# Nanobody replacements at a helical face of a Neisseria phage associated protein

The target, a phage associated protein from Neisseria: MTDNINPKHYRQHAHECIEFTQHLNFNLGNAFKYIWRHREKNGREDLEKAMWYLKRQRDDAPKFKRLKYRRYDEMYGDLKDCGFDGDMEDALLAVLSAAYYIRDGEDNFAWATACVKYLLKKMPSETEQEE

The starting nanobody (VHH): DVQLVESGGGLVQAGGSLRLSCAASGFTFSDYTMYWGRQAPGKGREWVSGIAKNPSIAAYASSVKGRFTISRDNAKNTLYLQMNNLKPEDTALYYCARNYNPNGFMVTLDDLHWGQGTQVTVSS

A model of the two together, with the target as the first chain:
Amino acid sequence: MTDNINPKHYRQHAHECIEFTQHLNFNLGNAFKYIWRHREKNGREDLEKAMWYLKRQRDDAPKFKRLKYRRYDEMYGDLKDCGFDGDMEDALLAVLSAAYYIRDGEDNFAWATACVKYLLKKMPSETEQEE
Amino acid sequence: DVQLVESGGGLVQAGGSLRLSCAASGFTFSDYTMYWGRQAPGKGREWVSGIAKNPSIAAYASSVKGRFTISRDNAKNTLYLQMNNLKPEDTALYYCARNYNPNGFMVTLDDLHWGQGTQVTVSS
């Protein structure tokens, strides 16, 4: 009988996705998860979902507990150990940066949005246009 | 030692265009996220734009989006800012900046290494 709760493909990296998302708020955690898994799951659809969550976090601006520096630093190092290519790594790091700090008047989510848009551009073309 | 030297500022009429350059030396330019910031008279410094190590990934402050374009030439160690449709509100000292660490994004303006700036003055 196969155990589908933790299949072998979830262990392809030094760390599991949940080790990161469990410290993020709902919107940023989902954005992170969808970026993380898109190549193994639903591709373009997952990146579009990540974009949706990033826009909701920015537009709705819900209160949330920010990462402390120590936690951010540990997750930063752990993510670098996962062996993602540079574009994936940048997108995931941008989400962590948005969870750590917001300066007054800055849109810290702009980097995550830009990284996801770039990942979308790299995927095989579909008929839909991204905005 | 890290050096960032901005140029290309000047006096321009509203609606006009300028292209700023930033010559970088003393570090491996292609390893760093690079930024433009500005400081208007009597105000604090603010972020304007940034460009990742991958030159296709750029971000902009809402006040300049659609009018300004950041770019980089890693072979020439040079960062650029093309500013179109300039407004009097864009009048400021414009600074080039490097992220403190390679392989990361800005966490706070205090974490950046800043150049000395180039003045842009937009007349009405």

The site is mostly helical. Target W111, A110, A114, C115 and Y118 form a largely hydrophobic patch, with acidic D87, E89 and D90 nearby and Y76, Y100 and Y101 offering more aromatic surface. At the start, binder T33, Y35, I57, A59 and F105 all rest against target W111, while CDR3 also reaches those three tyrosines.

Numbering is sequential along each chain and follows no antibody scheme. All structures and binding effects here come from computation, not measurement. Each variant is compared with the baseline, meaning the best design up to that point.

## CDR2 along target Y118

Looking at N54→Y with L109→K, the predicted verdict on binding is strongly unfavorable. In the baseline, CDR2 residue N54 hydrogen bonds to target D87 and Y118, while L109 in CDR3 has no lasting contact. The variant cannot be placed reliably on the target, so its contacts are unknown. A bulky ring may be unable to reproduce asparagine's short polar links, but the effects of the two replacements cannot be separated.

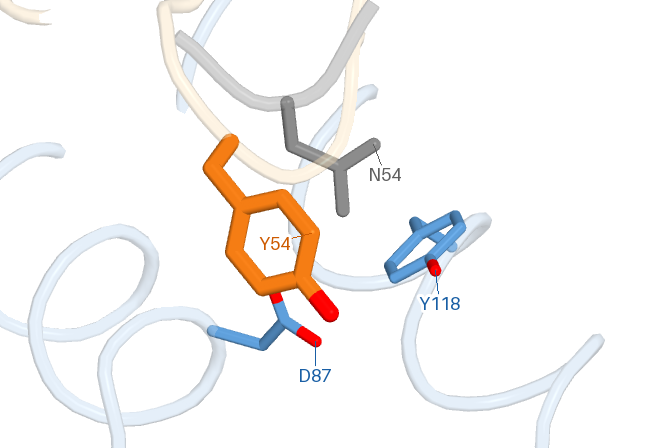
N54→Y laid onto the baseline pose, with the old side chain gray, the new one orange, and target D87 and Y118 blue. Here and below, any dashes link polar atoms that lie close in one sampled model; a bond that most other predictions lack is treated as absent in the text.

Once I57→L and A58→W are made in CDR2, the modelled interaction is undermined. Binder L57 keeps isoleucine's contacts with target A114, C115 and Y118 but loses W111, and the pose moves. Binder W58 only grazes target W111 and A114, as alanine does. Either leucine's different branching or tryptophan's bulk could be responsible.

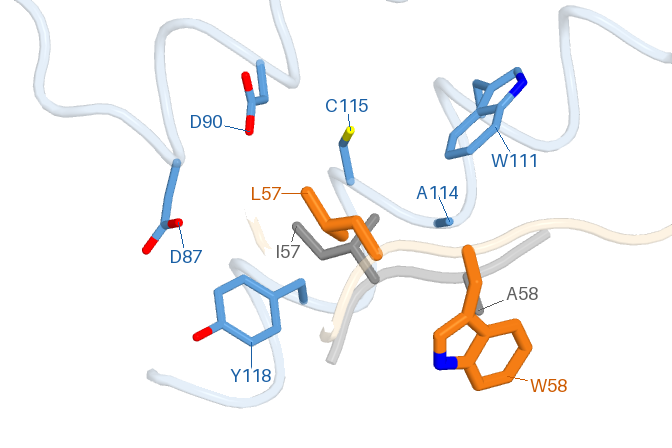
I57→L and A58→W with target D87, D90, W111, A114, C115 and Y118.

## Target Y76 and the acidic patch

G104→D in CDR3 improves predicted binding and joins the baseline. Glycine and aspartate both merely brush target Y76, and binder V107 loses its packing against target Y101, so the contacts do not explain the gain. One possibility is that replacing a flexible glycine steadies the loop.

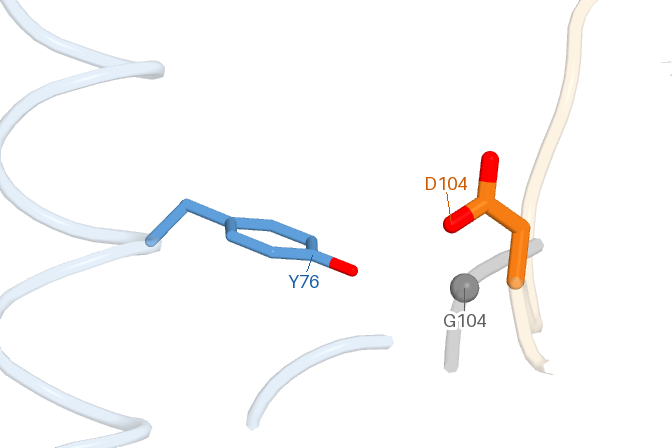
G104→D beside target Y76.

K53→R in CDR2 is about neutral for computed binding. The lysine has no stable partner, whereas arginine forms a salt bridge with target D90, and binder D104 settles against target Y76. The cost of pulling charged groups away from water may offset the new pairing. The baseline keeps K53.

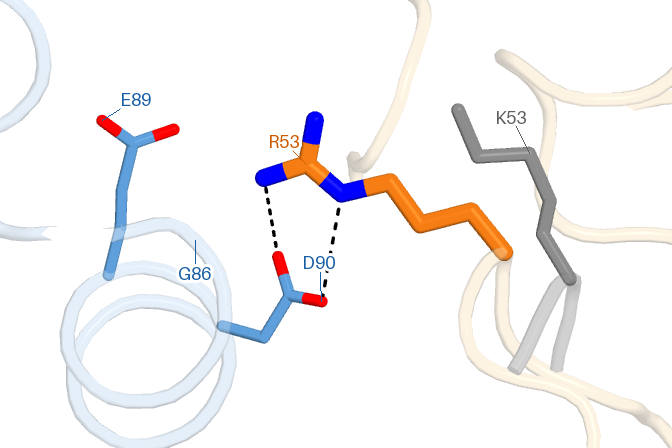
K53→R with target G86, E89 and D90.

## Around target W111 and Y101

The calculations indicate that G50→K with I57→L strongly disfavors complex formation. In the baseline's CDR2, G50 lies just within reach of target W111, and I57 spans the hydrophobic patch. No dependable pose emerges for the variant. A long, charged lysine could crowd the tryptophan, although the leucine may contribute too.

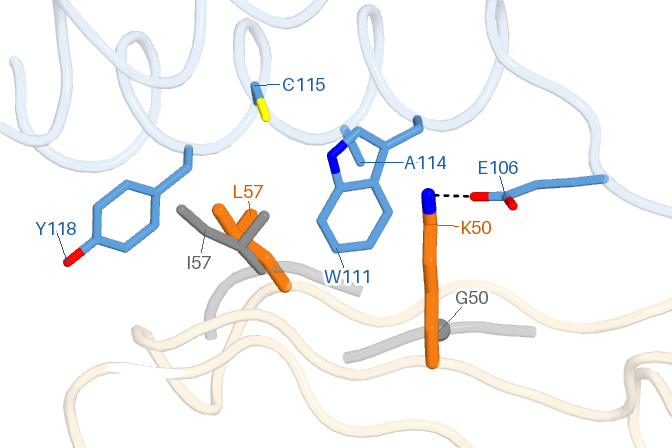
G50→K and I57→L with target E106, W111, A114, C115 and Y118.

For G50→F with T108→K, the computed verdict is strongly unfavorable. Beforehand, binder G50 skims target W111 and CDR3 residue T108 skims target Y101. Afterward, the binding geometry is too uncertain to read. Phenylalanine may need room that position 50 lacks, but this pair does not isolate it from the added charge.

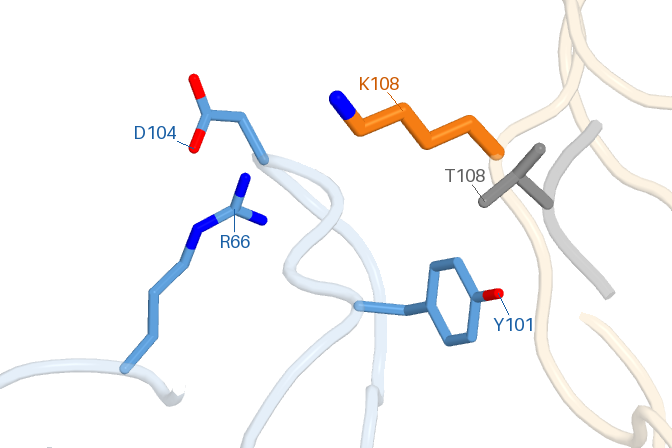
T108→K with target R66, Y101 and D104.

Once V107→Y is made in CDR3, the predicted interaction stays about as it is in the baseline. Valine has no persistent contact in this background, and tyrosine only brushes target Y101 and R103, while binder D104 gains packing against target Y76. The larger ring apparently buries too little surface to matter, and it is not kept.

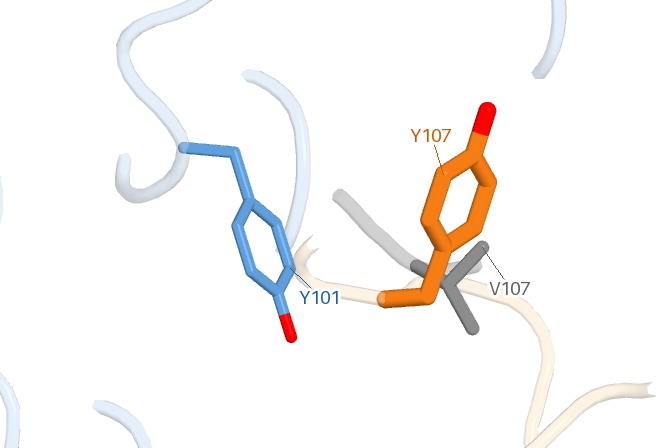
V107→Y beside target Y101.

T33→D in CDR1 weakens modelled binding. Threonine rests against target W111, while aspartate finds no steady partner. New packing of binder A52 on target W111 and binder L109 on target R103 does not make up the difference. Threonine's methyl group probably suits the indole ring better than a carboxylate that prefers to stay hydrated.

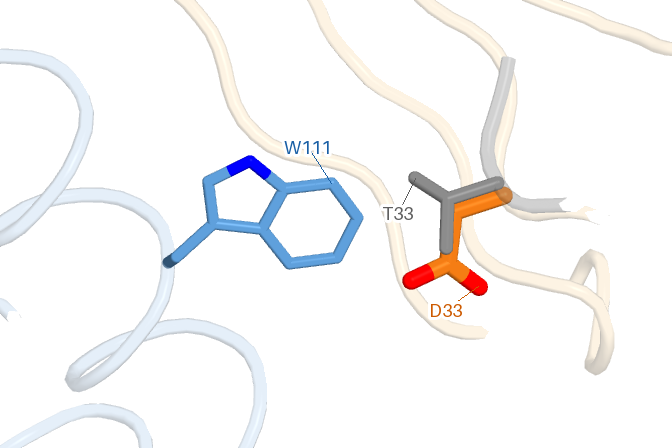
T33→D beside target W111.

## CDR2 across the hydrophobic and acidic patches

K53→R together with A59→L is strongly favorable for predicted binding, and both enter the baseline. Binder R53 makes salt bridges to target E89 and D90, which lysine does not. L59 covers target A110 and W111, as alanine does, but with more nonpolar surface. In CDR3, P102 gains a backbone hydrogen bond to target Y76, and D104 packs against the same residue. Since K53→R alone is about neutral, the leucine appears to make the difference, either by filling space better or by cooperating with the arginine.

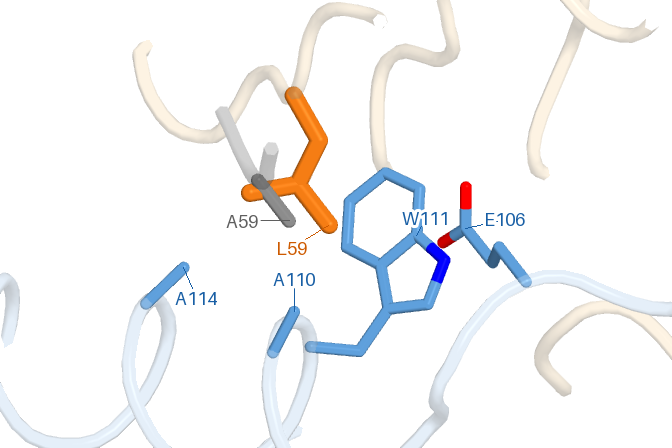
A59→L with target E106, A110, W111 and A114.

By calculation, I57→Y strongly disfavors the complex. Tyrosine retains target W111 and A114 but gives up C115 and Y118, and binder N54 loses its hydrogen bond to target D87. A long, flat ring seems to fit this surface less well than compact, branched isoleucine, and may displace the neighboring part of the loop.

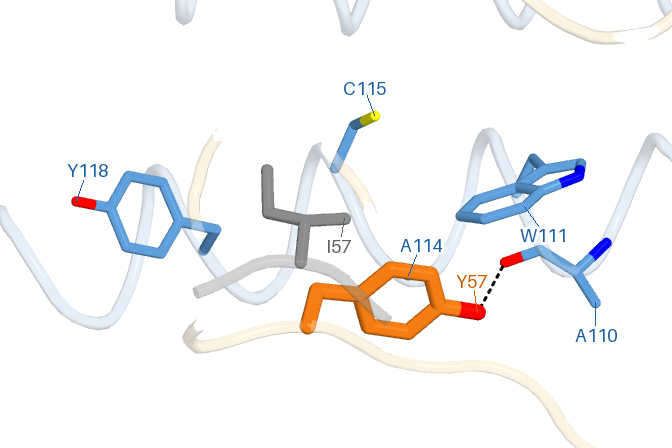
I57→Y with target A110, W111, A114, C115 and Y118.

Looking at G50→L, the modelled verdict is strongly unfavorable. Leucine packs against target W111, which glycine hardly reaches, and binder A52 and F105 gain contacts with target W111 and S97, respectively. However, binder T33 leaves W111, R53 loses its salt bridge to target E89, and N54 loses its hydrogen bond to target D87. The added bulk probably wedges into the interface, making a local contact at the expense of better ones.

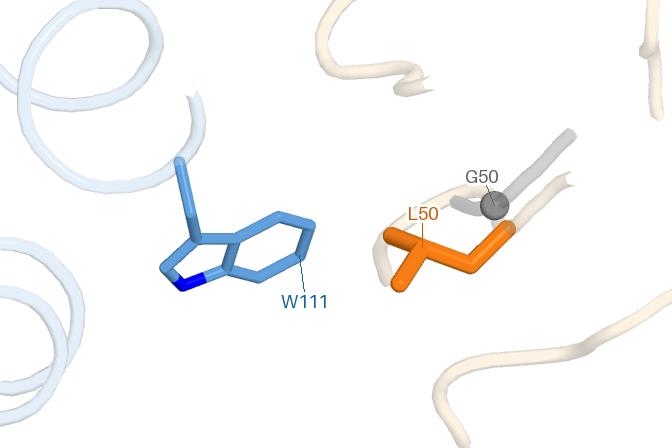
G50→L beside target W111.

Once R53→P is made, the predicted interaction is severely undermined. The salt bridges to target E89 and D90 disappear, proline has no regular partner, and the nanobody repositions. Binder D104 trades packing on target Y76 for a hydrogen bond to target Y101, which binder M106 also meets. Lysine at 53 likewise lacks contacts yet roughly matches arginine in the earlier comparison, so proline's backbone constraint is probably part of the damage.

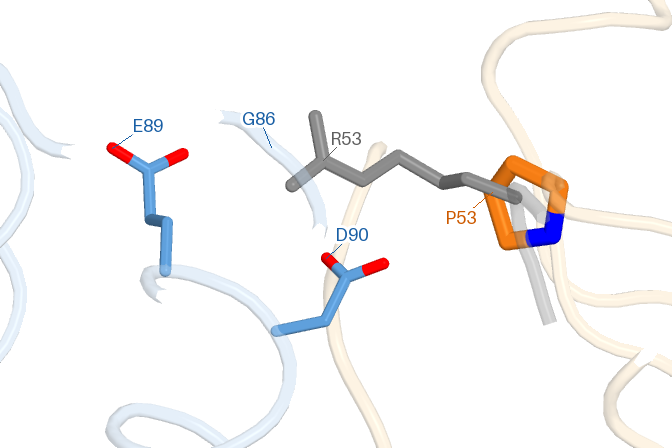
R53→P with target G86, E89 and D90.

L59→W greatly weakens computed binding. Tryptophan adds target A114 to leucine's A110 and W111, and binder framework residue W47 reaches target D107, but the pose changes. Binder T33 and I57 both lose target W111, P102 loses its bond to target Y76, and R53 approaches the positive charge of target K80. Position 59 seems to have room for leucine but not for an indole.

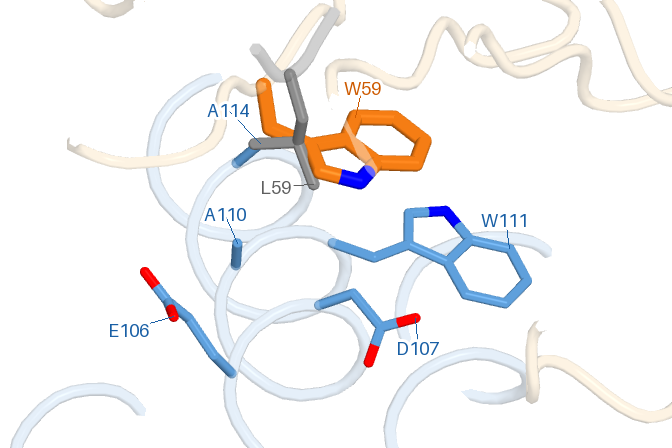
L59→W with target E106, D107, A110, W111 and A114.

I57→Q is expected to be strongly unfavorable for binding. Glutamine holds on to target C115 and Y118 but loses W111 and A114. Binder N103 gains a hydrogen bond to target K80, while R53 comes close to that same positive charge. A polar amide is likely a poor substitute for hydrocarbon in this patch.

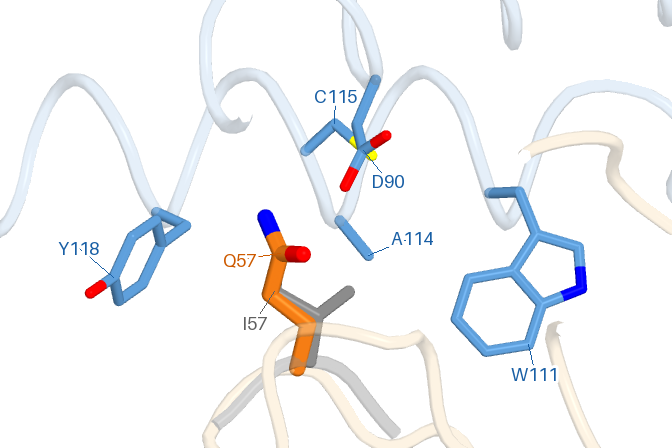
I57→Q with target D90, W111, A114, C115 and Y118.

The calculations indicate that A52→L in CDR2 favors complex formation, and it is kept. Alanine scarcely reaches target W111, whereas leucine packs against it. Binder N103 gains hydrogen bonds to target K80 and D90, and F105 swaps target D90 for the nonpolar L93. In exchange, binder T33 loses W111 and binder D104 loses a hydrogen bond to target S97. Better coverage of the tryptophan, together with the CDR3 adjustments, plausibly outweighs those losses.

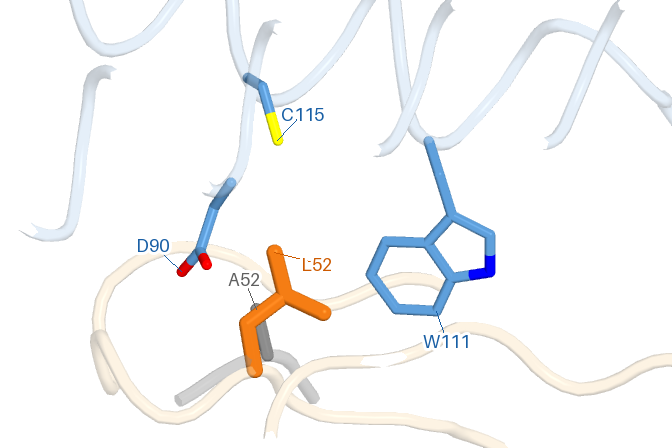
A52→L with target D90, W111 and C115.

## The whole interface

The best design overall carries A52→L, K53→R, A59→L and G104→D: DVQLVESGGGLVQAGGSLRLSCAASGFTFSDYTMYWGRQAPGKGREWVSGILRNPSIALYASSVKGRFTISRDNAKNTLYLQMNNLKPEDTALYYCARNYNPNDFMVTLDDLHWGQGTQVTVSS

Its predicted binding is far better than that of the starting nanobody, and its interface is modelled with confidence.

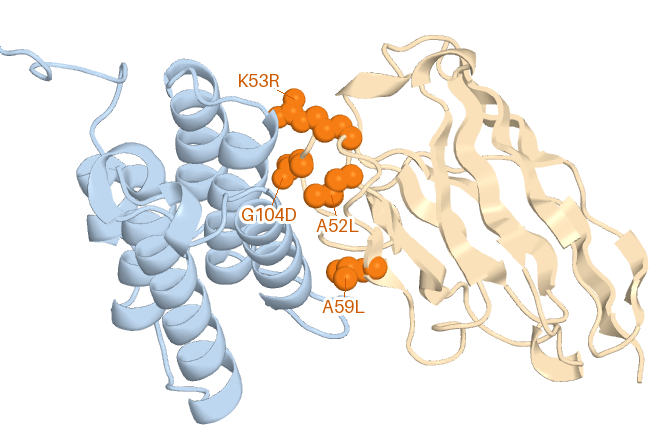
The whole complex, with the target pale blue, the binder pale orange, and side chains that differ from the start as orange spheres.

The predictions favor a binder that surrounds target W111 with well-fitted hydrophobic side chains: leucines at 52 and 59, F105 from CDR3, and an isoleucine at 57 that also spans target A114, C115 and Y118.

Around that core, they favor polar partners. Binder R53 pairs with target E89 and D90, N54 hydrogen bonds to target D87 and Y118, and N103 links target Y76, K80, E89 and D90. In the model of the best design, binder D104 lies against target Y72 and Y76 and hydrogen bonds to Y72. The case for N103 and F105 rests on contacts alone, since neither is varied.

The predictions also favor keeping glycine at binder position 50, and avoiding aspartate at 33, proline at 53, tyrosine or glutamine at 57, and tryptophan at 59. Extra bulk near target W111 appears to help where it leaves I57 seated and the polar contacts of CDR2 intact.